The site on small nuclear ribonucleoprotein Sm D2 posed a problem of mixed chemistry. Its β-strands carried leucine, methionine and aromatic side chains among lysines and an aspartate, so a nanobody had to cover greasy surface while accommodating the neighboring charges. All structures and binding effects here were predicted by computation, not measured.

Target: MSQYAHVPKSELDEAQIRELEEYEISQGPLSVLQQSVRNSSQVLISLRNNKKLLARVKAFDRHCNMVLENVKEMWTETPKGKGKKPVNKDRFISKMFLRGDSVILVLRNAA

Starting nanobody: QVKLEESGGGLVQAGGSLRLSCAASGSSVSDYVMGWFRQAPGKEREFVADIGGGSGSTYYADSVKGRFTIYRDNYKNTVYLQMNSLKPEDTAVYYCNALDFEPDKFYWGQGTQVTVSS

Predicted starting complex, target first:
Amino acid sequence: MSQYAHVPKSELDEAQIRELEEYEISQGPLSVLQQSVRNSSQVLISLRNNKKLLARVKAFDRHCNMVLENVKEMWTETPKGKGKKPVNKDRFISKMFLRGDSVILVLRNAA
Amino acid sequence: QVKLEESGGGLVQAGGSLRLSCAASGSSVSDYVMGWFRQAPGKEREFVADIGGGSGSTYYADSVKGRFTIYRDNYKNTVYLQMNSLKPEDTAVYYCNALDFEPDKFYWGQGTQVTVSS
């Protein structure tokens, strides 16, 4: 845990703020995104609109806004009519920007 | 739940070809986004290709596009990766992957070694 984690940012100088931010990325929940950026590894992102994205993270910020590459967008549709079964759908998106407020969870695609 | 078994790896000279197989059991390959990933020594696992469960649409990493082809045989419940014009940099362990639409779950095979000699 960073020595600055419980200090208000108004009391930190620029170097101390930079250290705290690096600590939060490396040790906190954003580490999944950082590993994807560093290693070109895929993540699965569940969205509030019930779609999923399988993608590489090109860049992100601390609010989980992301630039994604090689995205497979996945969802399920139920056709209109009686007795229709859900159909799995997907499409490819080469690059997209994703607002962090759309994200429910992020999972590593690792063994 | 789906179980995946890769086969078809081996040693091949540069310029050669191999076909990898990923046999699935327990569930149909058409219910998943099926994919191939590879991991070279000292590197992270990287995406190679996938095929959509619903649409059957295929997508490839830039490094393999035009040389590799992913396809599936629903009757044999198997996904294939045809690898042509192989290069030494294609040397890696190749893993089959199944991504479920619901729940949010990944399934991996054990991997098959591909070695391309110059």

Numbering runs sequentially along each chain, without an antibody scheme. All mutations were in the binder, and each mutant was compared with the parent sequence, the best design up to that point.

The first mutant combined S55Y in CDR2 with E102Y in CDR3. The serine had hydrogen-bonded to target D90, and the glutamate had grazed target K52. Engagement was predicted to be impaired. No reliable binding pose emerged, so the contacts offered no explanation.

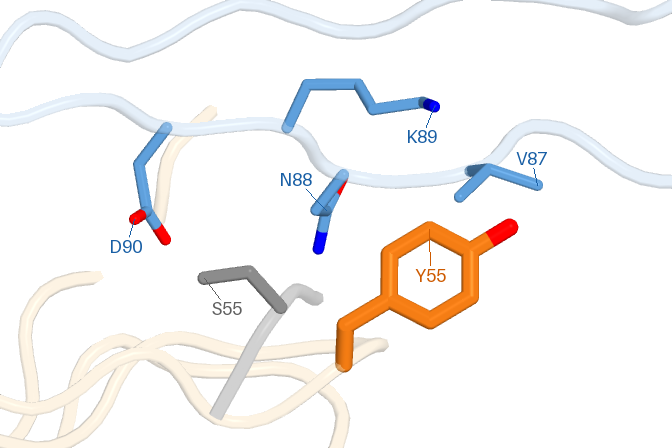
S55Y beside target N88, K89 and D90, with the old side chain gray, the new one orange and target residues blue. Each close-up shows one of several predicted models, with close polar atoms joined by dashes; the description keeps to bonds found in a majority of the models.

F101W and D104E both altered CDR3. F101 had packed on target M74 and N88, with a backbone hydrogen bond to K52, while D104 had touched target L44, hydrogen-bonded to S46 and formed a salt bridge with K52. The modeled complex suggested tighter binding, and this became the parent sequence. E104 kept the aspartate's partners, and W101 added packing on target W75 and D90 and hydrogen bonds to the W75 and K89 backbones. The larger ring plausibly covered more surface, though neither mutation was tested alone.

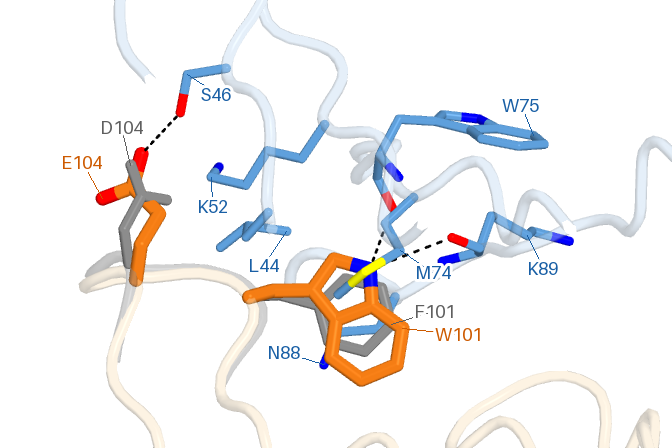
F101W and D104E with target L44, S46, K52, M74 and W75.

Next came V33F in CDR1 and G52S in CDR2. The valine had rested on target K72 and M74, and the glycine had only skimmed K72 and D90. This mutant was a stronger predicted hit, and both mutations were carried forward. F33 extended its packing to target D90, and binder S52 hydrogen-bonded to that same aspartate. Better coverage there probably outweighed the loss of binder D31's bond to target N88 and binder F47's contact with target Q42.

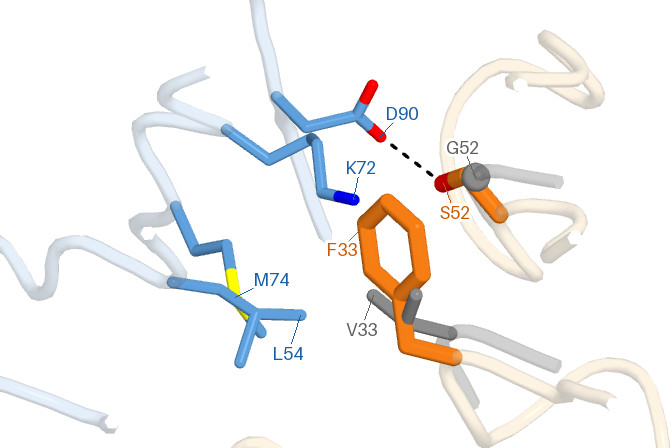
V33F and G52S with target K72, M74 and D90.

E102I and K105I removed two CDR3 charges. The glutamate by then formed a salt bridge with target K52, whereas the lysine had no stable partner. The complex was expected to be about as stable as before, so the parent sequence stayed. I102 merely brushed target K52 and T76, and binder I105 made no lasting contact, suggesting that the bridge was dispensable or its loss was offset.

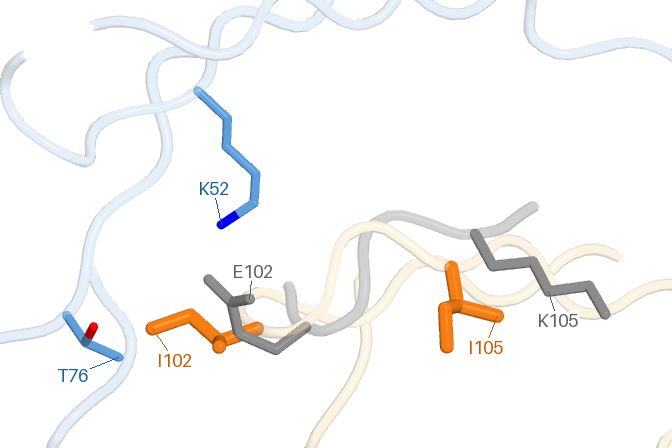
E102I and K105I with target K52 and T76.

Another mutant paired E102I with P103A, replacing the same bridging glutamate and a proline that had no steady hold on the target. Predicted engagement was greatly enhanced, making this the parent sequence. Neither new side chain made substantial contact, but binder W101 regained its backbone bond to target K52, and binder E104 reached target L105. Given the preceding mutant, removing the proline may have let the loop settle better, perhaps together with I102; direct contacts did not explain the size of the gain.

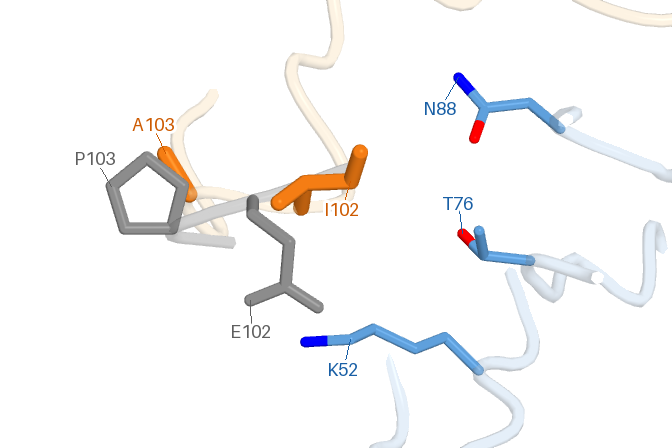
E102I and P103A with target K52, T76 and N88.

In CDR2, G54A changed a glycine that lightly touched target N88 and D90, and Y59G removed a ring lying on target K72 and F92. The model pointed to looser binding. A54 packed on target N88, but G59 held nothing, and binder F33 lost target D90. An added methyl group probably could not repay the missing ring.

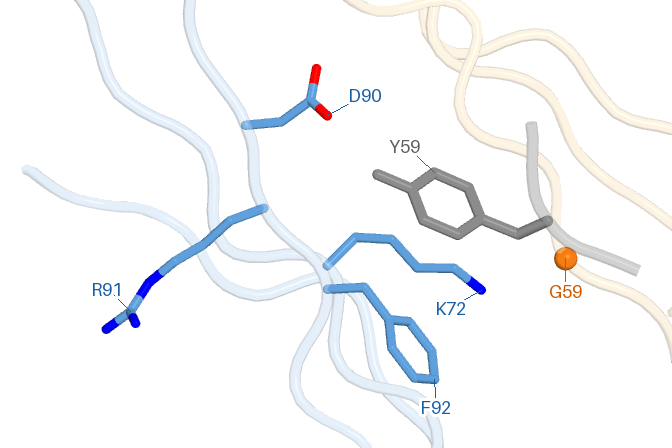
Y59G with target K72, D90, R91 and F92.

S57D replaced a CDR2 serine at the fringe of target D90, while Y59F removed the hydroxyl from the ring on target K72 and F92. The computed result was a weaker hit. F59 kept both contacts and added target N70, but D57 brought a negative charge close to D90, making repulsion the likelier cause.

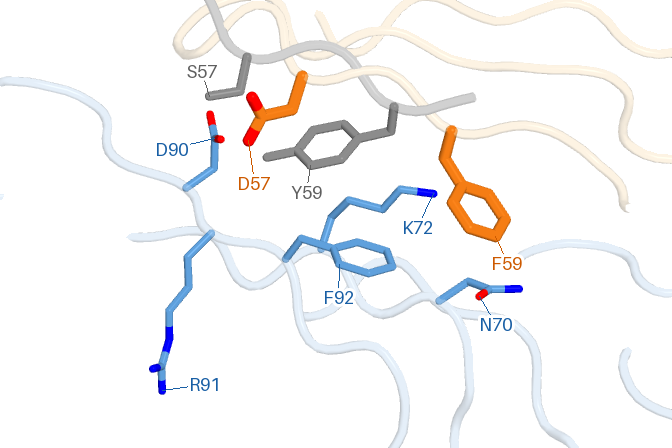
Y59F and S57D with target N70, K72, D90 and F92.

In CDR3, L99V shortened a leucine nestled against target L44, L54 and M74, and A103P restored proline where alanine had no persistent contact. The complex was predicted to be less stable. V99 no longer reached target M74, binder E104 lost target L105, and binder F106 lost target L54. Shorter reach, a stiffer loop or both could have been responsible.

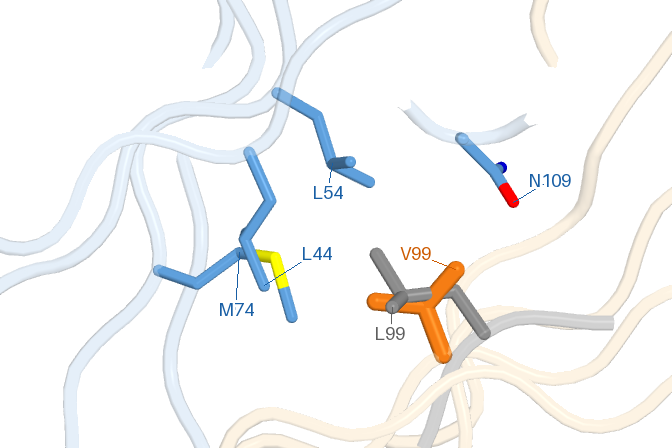
L99V with target L44, L54 and M74.

Y59M and W101E replaced two aromatics, the tyrosine on target K72 and F92 and the tryptophan on target K52, M74, W75 and N88. Modeled engagement was severely impaired. M59 retained both partners, whereas E101 kept its backbone bond but packed only on target M74. A carboxylate was probably a poor substitute for the broad indole.

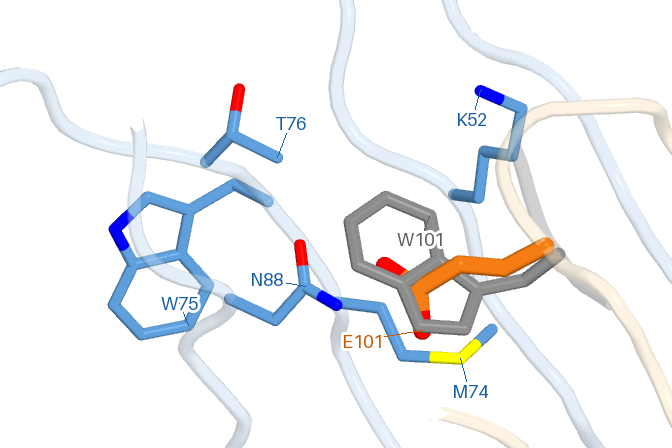
W101E with target K52, M74, W75 and N88.

Y59I came with F106L in CDR3. The tyrosine had covered target K72 and F92, and the phenylalanine had spanned target L44, L54, R108 and N109. The modeled complex suggested much looser binding. I59 preserved its contacts, but L106 touched only target N109, so hydrophobicity without the ring's shape seemed insufficient.

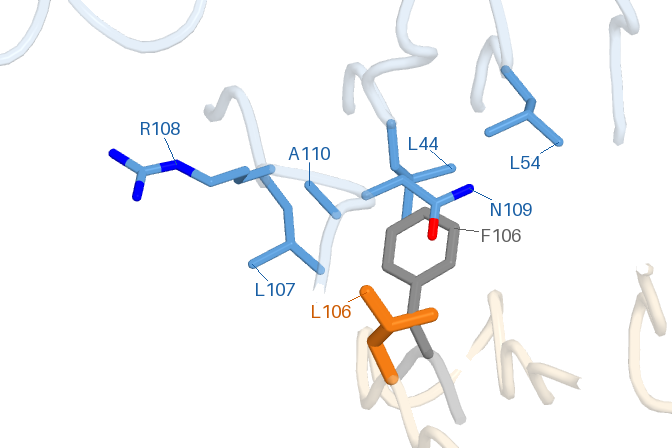
F106L with target L44, L54, R108 and N109.

N97H changed a CDR3 asparagine hydrogen-bonded to target N109, and F106S removed the ring on target L44, L54, R108 and N109. This was a weaker predicted hit. Both new residues hydrogen-bonded to N109, which apparently did not compensate for the lost packing on the target's leucines.

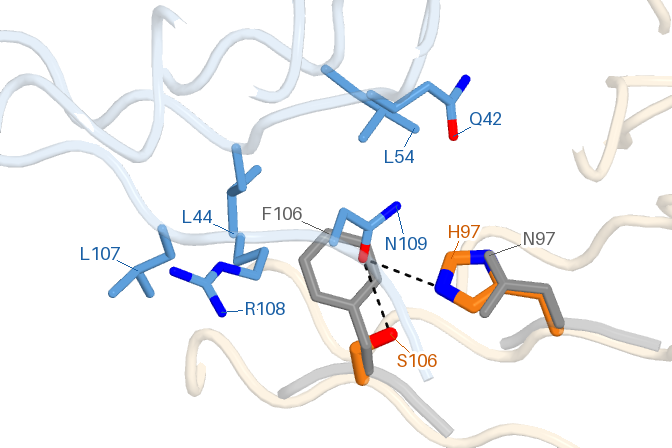
F106S and N97H with target L44, L54 and N109.

Y59F returned alongside F106R, altering the rings on target K72 and F92 and on the L44/L54 patch, respectively. The complex was expected to be far less stable. F59 kept its partners, while R106 hydrogen-bonded to target N109 but left the leucines. Binder L99 also lost target L44, and binder N97 lost target N109, suggesting that the charged side chain unsettled its neighbors.

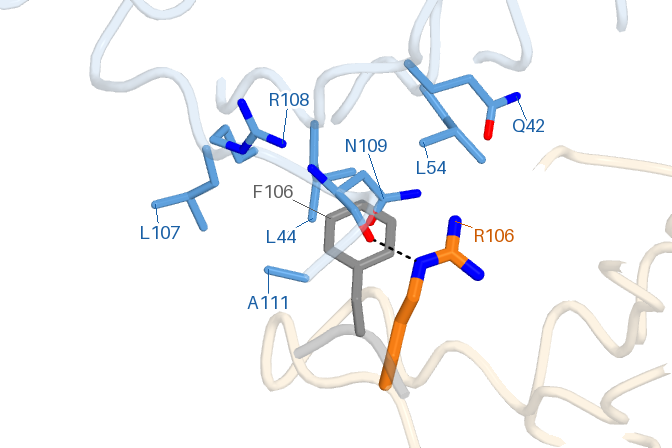
F106R with target L44, L54, R108 and N109.

S55I and N97I replaced two polar residues, hydrogen-bonded to target D90 and N109 respectively. Predicted engagement fell sharply. The mutant could not be placed on the target with confidence, so blaming the loss of both polar side chains remained conjecture.

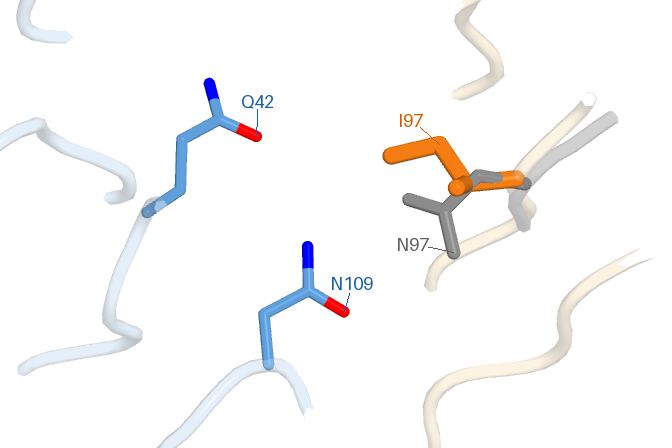
N97I with target Q42 and N109.

G54R and N97E put charges in place of the glycine skimming target N88 and D90 and the asparagine bonded to target N109. The model indicated much looser binding. R54 packed on target N88 without a salt bridge to D90, and E97 kept the hydrogen bond. Binder F106 lost target L54 and R108, a possible cause that could not be assigned to either mutation.

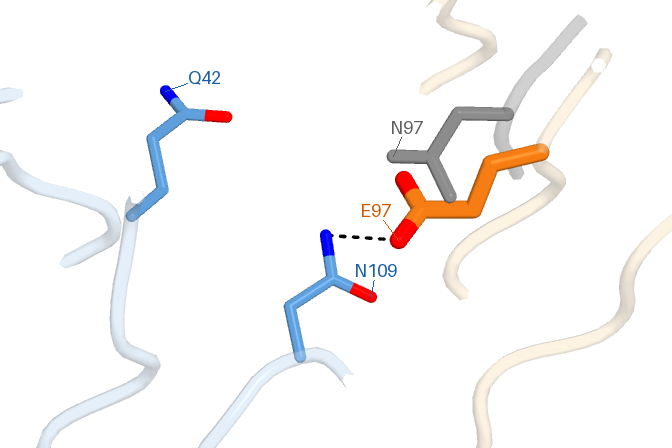
N97E with target Q42 and N109.

F33Y added a hydroxyl to the ring on target K72, M74 and D90, and G54L enlarged the glycine beside target N88 and D90. The prediction was a weaker hit. Y33 hydrogen-bonded to D90 and the new leucine packed on target N88, K89 and D90, but binder S55 lost a hydrogen bond to that aspartate. Crowding may have disturbed the existing arrangement.

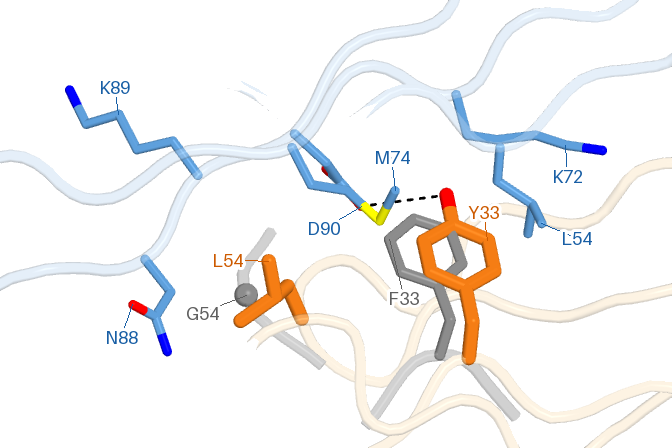
F33Y and G54L with target K72, M74, N88, K89 and D90.

F33P and F106Y changed the phenylalanines lying on target K72, M74 and D90 and on target L44, L54, R108 and N109. The computed complex was far less stable. P33 touched only target L54 and M74, Y106 touched only target N109, and binder S52 lost its bond to target D90. Losing both rings' original packing probably contributed.

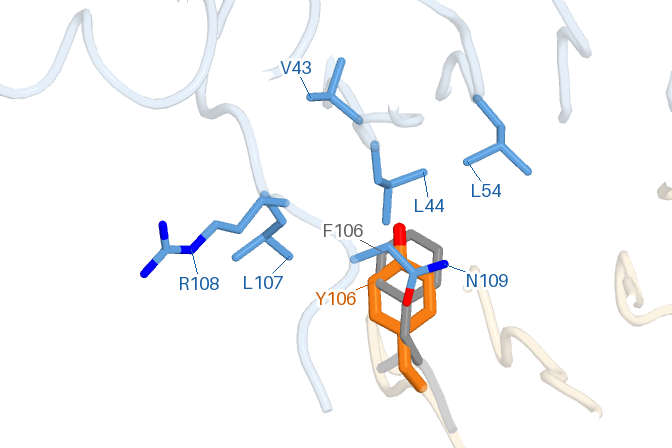
F106Y with target L44, L54, R108 and N109.

The best design overall carried V33F, G52S, F101W, E102I, P103A and D104E. It was predicted to bind far better than the starting nanobody, with a confidently modeled interface.

Final sequence: QVKLEESGGGLVQAGGSLRLSCAASGSSVSDYFMGWFRQAPGKEREFVADISGGSGSTYYADSVKGRFTIYRDNYKNTVYLQMNSLKPEDTAVYYCNALDWIAEKFYWGQGTQVTVSS

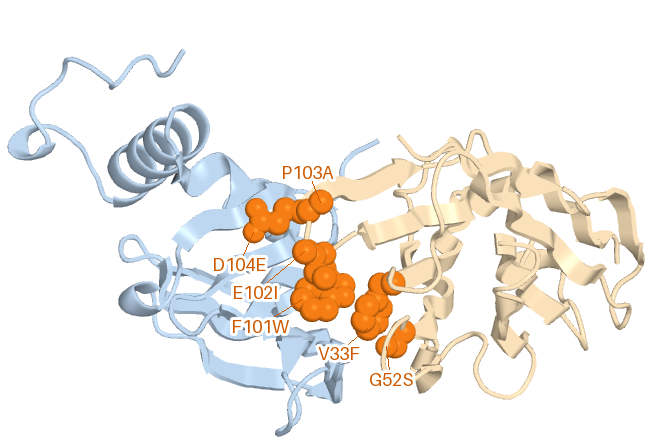
The final complex, with the target pale blue, the binder pale orange and side chains differing from the start as orange spheres.

With the caution that mutations always came in pairs, the predictions favored broad nonpolar coverage of the target's strands: binder L99 and F106 on target L44 and L54, binder F33 and W101 around target M74, and binder Y59 on target K72 and F92. Polar partners completed the interface, with binder serines 52 and 55 at target D90, binder N97 at target N109, and binder D50 and E104 pairing with target K72 and K52, respectively. The favored CDR3 had isoleucine at 102 and alanine rather than proline at 103. The models argued against shrinking or charging the main hydrophobic side chains, replacing F106 even with leucine or tyrosine, enlarging binder G54 or S55, or bringing an acid near target D90.